# Side-chain swaps in a minibinder against a Cellulomonas EFTu-like domain

The target was a translation elongation factor EFTu-like domain-containing protein from Cellulomonas.

Target sequence: MGLFSRRTVDLQPQQPFTFVVEDLFTITAVGHVLTGRVTSGVMTRGQSAELRLPGGARPVTIRRIESRRRKQEQVLAGAEAGVVLDGFGSDDVPTKPGGDHRVIDSAALRGVELIGH

Starting binder, 67 residues: LEEAIEEVLEEVADEADAAGELTEDELKSKLFYFVFKLRKKGFDVDIDLEMMNKFFKKFQKKLKEKQ

The predicted pose of the binder on its target:
């Protein structure tokens, strides 16, 4: 017991990543969830990133990552994930006509890139 | 939709039962997975407060049934 067991899991160093958005949904107690796939690099919770929306890129921070049915600290390239972002709020959610009211246009964000630095 | 909800809810409850006691973060992950699976099945669903309460009520009931 002379050496501390690191309390962290064996995490990769924080590094650049690309995450491509496939879907958007909302969970009231959690927020807006962008789902998609990490196509390169390593996505880390707390990492600063840029969300390249059709209306313009904006800075965001990764608040929460869901992958493999669990909250994750990191997701590697090739993995499917959902993210909750600080800096993406209700005003950023695209909408479309849905009958006599507006509904979320989740397809509007398909292909949008989240780029981590 | 209701049939898909019950199917996905059963799957989520089975996994939670195997895990034992759940924290708030684990419950949020189950809710994420629940919605994610429904959307993968082609249902355009979101969770408002009413649906969230229904999810947790049914989820807790299914967990009790597995004891």
């Amino acid at each position: 017991m002379g050496l501390f067991s690191r309390r962290t899991v064996d995490l990769q160093p924080q590094q650049p990543f690309t995450f491509v958005v496939e879907d958007l949904f909302t969970i009231t107690a959690v927020g807006h969830v962008l789902t998609g796939r990490v196509t390169s690099g390593v996505m880390t919770r707390g990492q600063s990133a840029e969300l390249r929306l059709p209306g313009g890129a904006r800075p965001v921070t990764i608040r929460r990552i869901e992958s493999r049915r669990r909250k994750q600290e990191q997701v590697l390239a090739g993995a499917e994930a959902g993210v909750v972002l600080d800096g993406f709020g209700s005003d950023d959610v695209p909408t479309k006509p849905g009958g006599d009211h507006r509904v979320i246009d989740s397809a509007a964000l398909r292909g949008v890139e989240l780029i981590g630095h | 939709l209701e049939e898909a909800i019950e199917e996905v809810l059963e799957e989520v409850a089975d996994e939670a039962d195997a895990a034992g006691e759940l924290t708030e973060d684990e419950l949020k992950s189950k809710l994420f997975y629940f919605v994610f699976k429904l959307r993968k099945k082609g249902f355009d669903v979101d969770i408002d407060l009413e649906m969230m309460n229904k999810f947790f009520k049914k989820f807790q009931k299914k967990l009790k049934e597995k004891q």

All structures and binding outcomes described here were predicted by computer, and none was measured.

## Helix 2 and its neighbors

In round 1, modeling suggested that the binder retained its affinity for the target upon K28R. In the starting design, K28 of helix 2 lay against target V30 and R64. Arginine stayed against R64, with the like charges close together, but no longer reached V30, and binder M52 lost touch with target A29. Exchanging one positive side chain for another brought no evident advantage, and the starting design remained the parent.

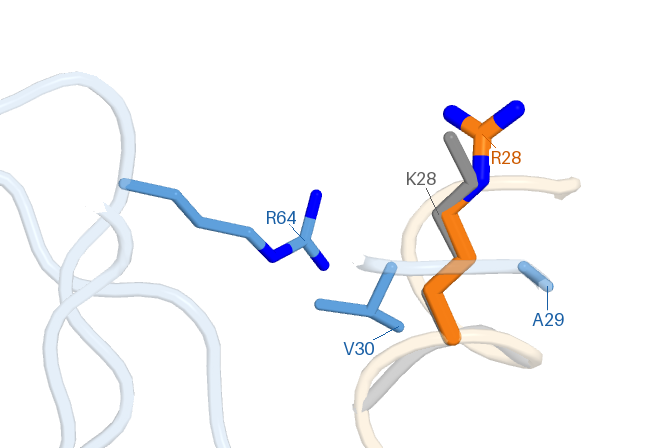
K28R near target A29, V30 and R64, with the old side chain in gray, the new one in orange and target residues in blue. Only one of the repeated predictions is pictured each time, with dashes for its possible hydrogen bonds; a bond that most other predictions lack is treated as absent in the text.

Round 2 concerned F36Y, which was predicted to leave binding essentially unchanged. The phenylalanine, also on helix 2, had rested on target T35 and E80. Tyrosine gave up that packing and used its hydroxyl to hydrogen-bond to E80, while binder E11 lost its salt bridge to target R69. The gain and losses may have offset one another, and the swap was not kept.

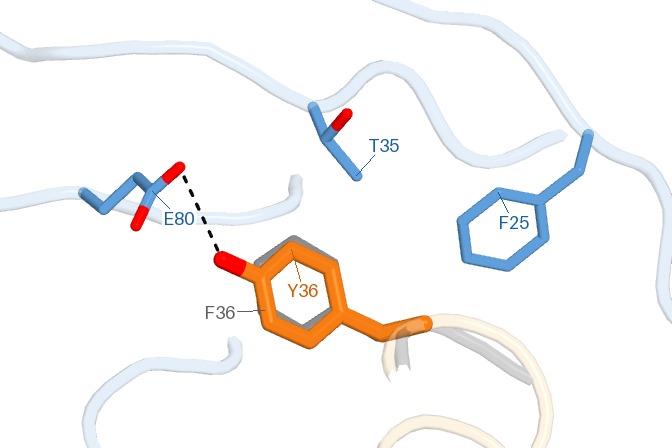
F36Y beside target F25, T35 and E80.

S29E/Y33M/F36L, applied in round 3, yielded a far looser binder in the prediction. In the parent, S29 hydrogen-bonded to target R64, E66 and the backbone of K71, Y33 hydrogen-bonded to and lay along target R69, and F36 covered target T35 and E80. The variant could not be placed reliably, so its contacts were unknown. Glutamate may have crowded the serine's site and repelled E66, but the loss of both aromatic rings could also have mattered. The variant was discarded.

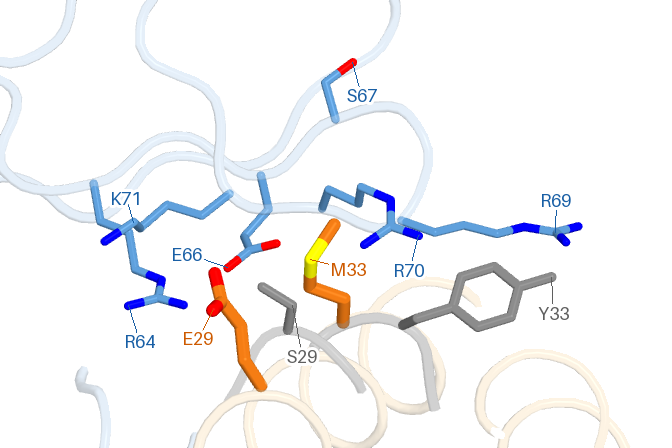
S29E and Y33M laid onto the parent's pose, near target R64, E66, R69 and K71.

Against the parent, the E11A/L31Y/R39L variant of round 4 lost heavily on predicted affinity. E11, on helix 1, had paired with target R69, and L31, on helix 2, had touched target I27. Binder R39 had formed a salt bridge with target D23, hydrogen-bonded to S106 and the L24 backbone, and leaned on F25. No dependable complex emerged. Leucine can make none of arginine's polar interactions, which made R39L a plausible cause, although it was not separated from the other swaps. The parent was unchanged.

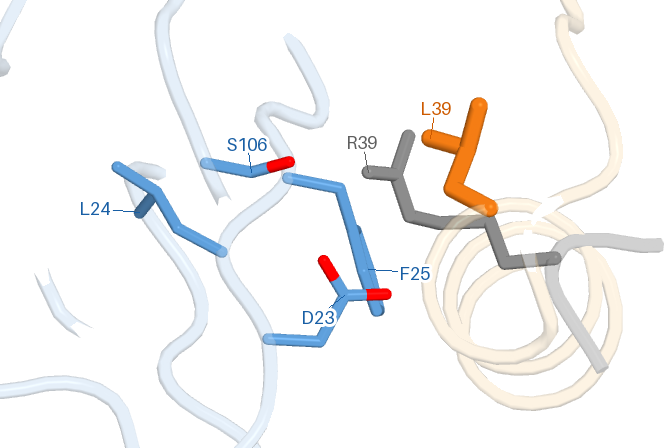
R39L laid onto the parent's pose, near target D23, L24, F25 and S106.

In round 5, the modeled complex suggested that F32I tightened binding relative to the parent. F32, in the middle of helix 2, had contacted target V33 and E66. Isoleucine kept those neighbors and also met F25, I27, V30 and R64. The compact, branched side chain probably fitted this largely nonpolar strand surface better than a flat ring did.

The surrounding contacts shifted too. Binder F36 reached target F25, and binder K28 hydrogen-bonded to the backbone of target A29. The binder lost the E11 salt bridge to R69, the S29 hydrogen bond to the K71 backbone and the D46 contact with F25. The F32I variant became the parent.

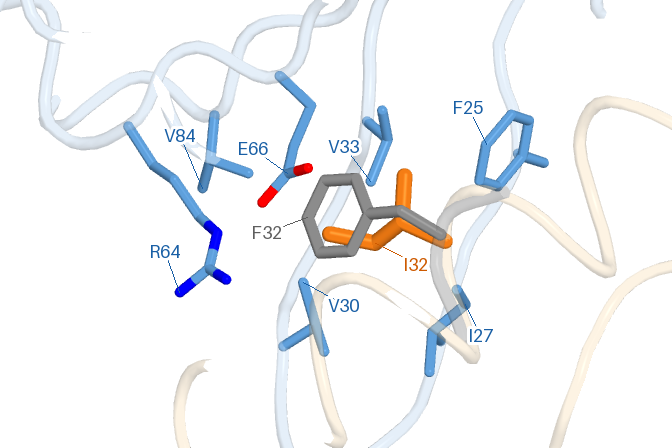
F32I among target F25, I27, V30, V33, R64 and E66.

## The binder loop and the polar contacts of helix 2

In round 6, Y33F/K40G/I47Y within the binding region was predicted to disfavor binding. F33 lay along target R69 as the tyrosine had, whereas G40 gave up the lysine's salt bridge to target E80. In the binder loop, I47 had hydrogen-bonded through its backbone to target T26 and T28, with its side chain on I27. Y47 only grazed T26. Binder L31 also left target I27, F36 left target E80, and R39 lost its hydrogen bond to the target L24 backbone.

The bulky tyrosine may have pulled the loop away from the target strand, though glycine could also have weakened helix 2. No swap was isolated, and none was kept.

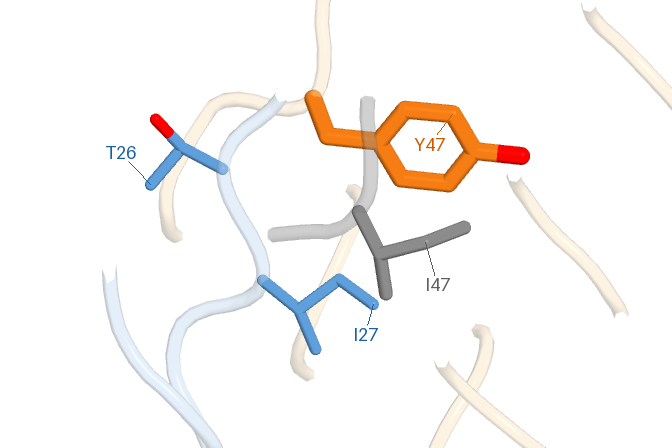
I47Y beside target T26 and I27.

For round 7, modeling suggested that the binder lost much of its affinity upon S29L. The parent's serine hydrogen-bonded to target R64 and E66, and with leucine no trustworthy binding arrangement was obtained. Leucine is larger and has no hydroxyl, so it probably both crowded these charged residues and deprived them of a partner. A need for a small polar side chain here would also fit the round 3 variant containing S29E. Serine was retained.

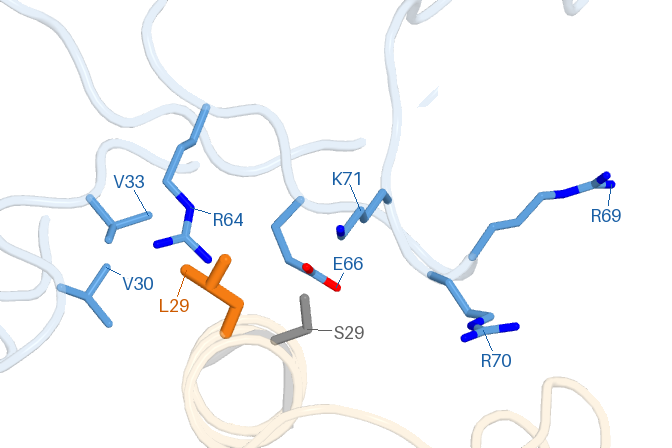
S29L near target V30, V33, R64, E66, R69 and K71.

Round 8 turned to Y33F/R39Y/D48P, which was predicted to hurt binding severely. In the parent, Y33 rested on target R69, R39 engaged target D23, L24, F25 and S106, and loop residue D48 only brushed target T28. The variant's position on the target was too uncertain to assign contacts. Tyrosine could not have replaced the arginine's charge, and proline may have distorted the backbone next to I47. As in round 4, a large predicted loss accompanied removal of R39 without being traceable to it alone. The parent stayed in place.

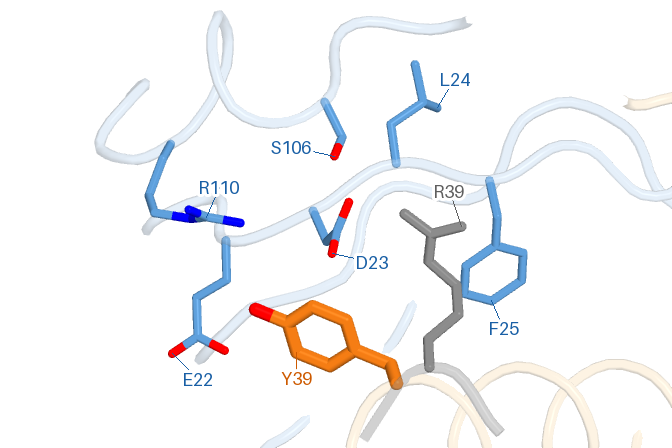
R39Y near target E22, D23, L24, F25 and S106.

## The interface rim and the outer faces of the helices

K30S, applied in round 9, yielded a binder predicted to be far tighter than the parent. Neither lysine nor serine at this helix 2 position made a lasting contact with the target. Elsewhere, binder D46 settled against target T26, while K28 lost its hydrogen bond to the target A29 backbone and I32 lost contact with target V33. These small shifts did not explain so large a gain. An indirect effect on helix packing or overall charge was possible but untested. K30S was carried forward with F32I.

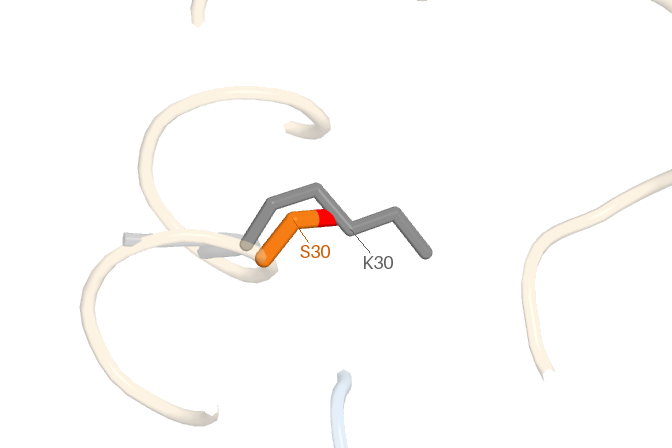
K30S, with no target residue close enough to be drawn.

Against this parent, the D17E/D46N/M51G variant of round 10 tied on predicted affinity. Position 17 in helix 1 and position 51 in helix 3 had no persistent target contact before or after. In the loop, N46 kept the aspartate's hydrogen bond to the target T26 backbone but no longer packed against that residue. With so little altered at the interface, a tie was unsurprising, and the swaps were not adopted.

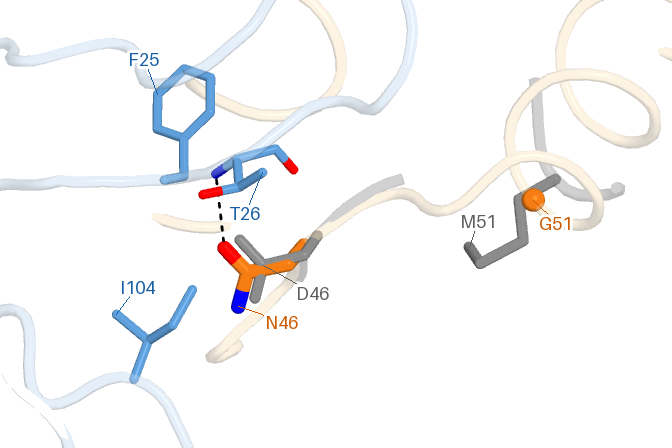
D46N and M51G, with target F25, T26 and I104.

In round 11, the modeled complex suggested that K28M/F36Y/L49D tightened binding relative to the parent. M28 lay on target V30, as the lysine had, but brought no positive charge to the neighborhood of target R64. Y36 kept the ring's contacts with target F25 and T35 and replaced packing on E80 with a hydrogen bond. At position 49 in helix 3, leucine had skimmed target T28, and aspartate skimmed both T28 and A29. Binder D25 lost its salt bridge and backbone hydrogen bond to target R64, and binder K40 lost its salt bridge to target E80.

A neutral side chain beside V30 and a hydroxyl facing E80 were both chemically reasonable, but the gain could not be assigned to any one swap. F36Y alone had been neutral in the starting design. All three swaps passed into the new parent.

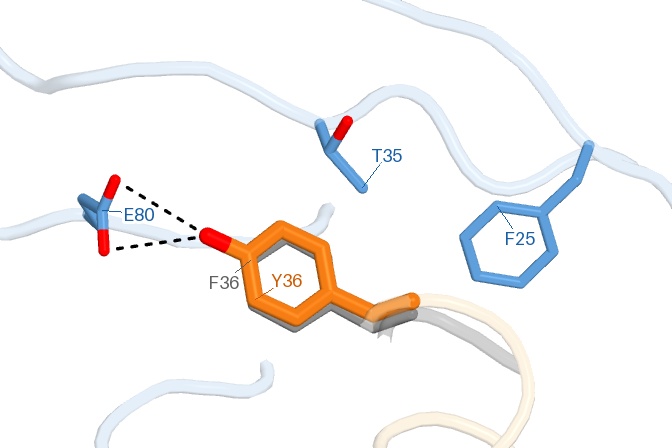
F36Y beside target F25, T35 and E80.

In round 12, K61E within helix 3 had a neutral influence on predicted binding. Neither residue engaged the target steadily, which probably explained why even a charge reversal was tolerated. K61 was retained.

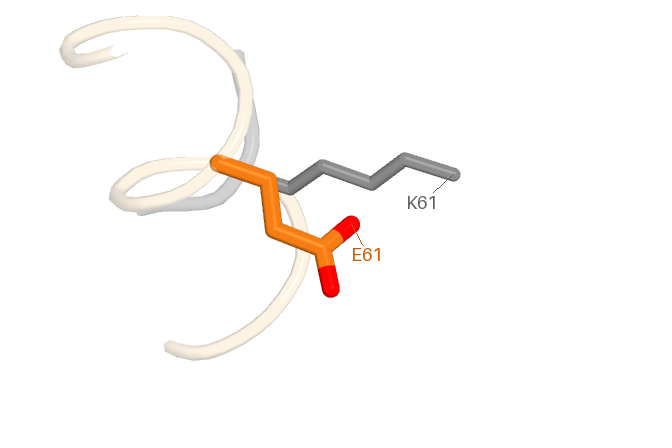
K61E, with no target residue close enough to be drawn.

In round 13, modeling suggested that the binder kept its affinity upon D46N alone. Like aspartate, asparagine lay against target T26 and hydrogen-bonded to its backbone. In agreement with round 10, this loop position appeared not to need a negative charge. The parent kept D46.

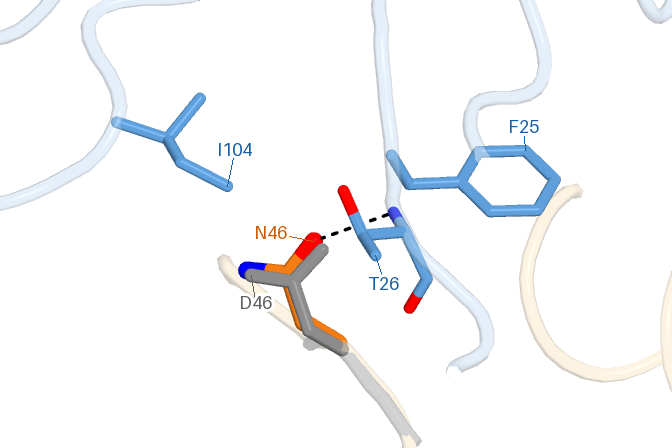
D46N near target F25, T26 and I104.

Round 14 concerned A16V/D44N/K57R, which made no appreciable difference to predicted binding. These positions lay in helix 1, the loop and helix 3, respectively, and neither the old nor the new side chains held a contact with the target. These modest changes away from the contact surface were not carried forward.

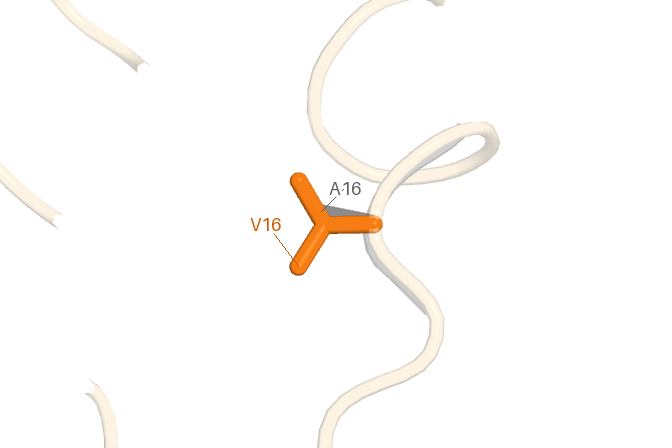
A16V, with no target residue close enough to be drawn.

D25E, applied in round 15, yielded a binder predicted to be equivalent to the parent. D25, early in helix 2, lay against target K71 and formed a salt bridge with it. The longer glutamate formed salt bridges with both K71 and R64 but lost the packing on K71. That loss, or the cost of ordering a more flexible side chain, may have cancelled the added charge pairing. D25 was retained.

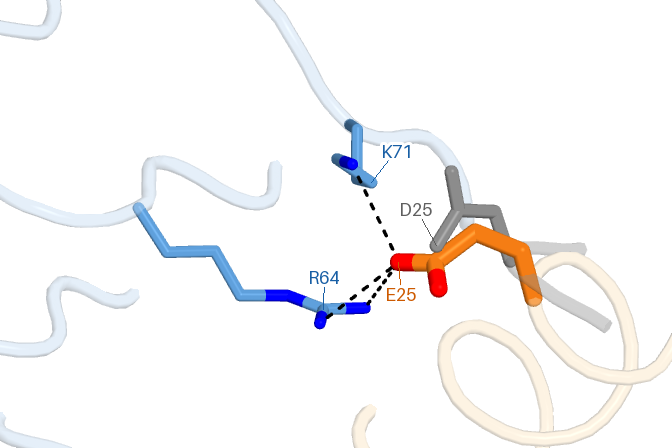
D25E beside target R64 and K71.

Against the parent, the E10N variant of round 16 drew level on predicted affinity. This helix 1 position had no stable target contact with either side chain, so removing its charge cost no interaction. The swap was not kept.

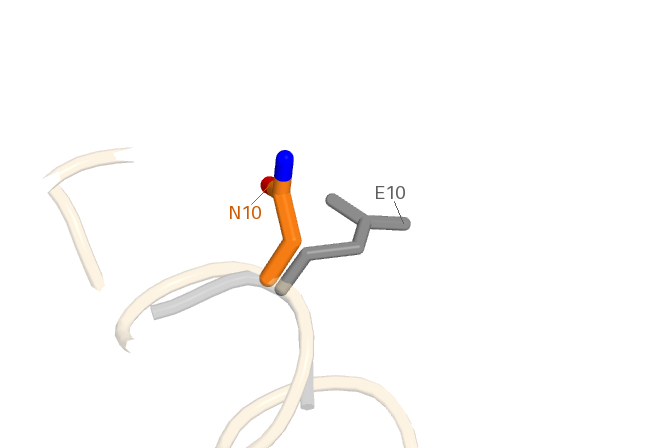
E10N, with no target residue close enough to be drawn.

## The interface as a whole

The best design was the round 11 variant, which carried K28M/K30S/F32I/F36Y/L49D. It was predicted to bind far better than the starting design, and its interface was modeled with confidence.

Final binder: LEEAIEEVLEEVADEADAAGELTEDELMSSLIYFVYKLRKKGFDVDIDDEMMNKFFKKFQKKLKEKQ

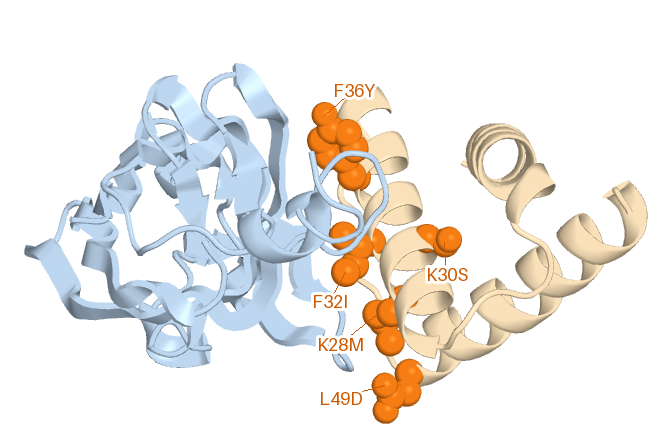
The final complex, with the target in pale blue, the binder in pale orange and side chains that differ from the start as orange spheres.

The predictions favored a helix presenting nonpolar side chains to target F25, I27 and V30. Binder M28, L31, I32 and V35 covered this patch, and branched isoleucine was preferred to phenylalanine at position 32. Aromatic residues flanked it, with Y33 along target R69 and Y36 on target F25 and T35, donating a hydrogen bond to E80.

Around that core, the favored designs kept a small polar S29 between target R64 and E66, a positive R39 facing target D23, and acidic residues at positions 15 and 25 facing target R69 and K71. In the loop, I47 paired its backbone with target T26 and T28, and position 46 accepted aspartate or asparagine. Serine was strongly favored over lysine at position 30, for reasons the contacts did not reveal.

The clearest thing to avoid was a bulky nonpolar residue at position 29. Replacing R39, or putting a large aromatic at position 47, also accompanied predicted losses, though only in combination with other swaps. Apart from K30S, changes away from the contact surface showed no clear predicted benefit.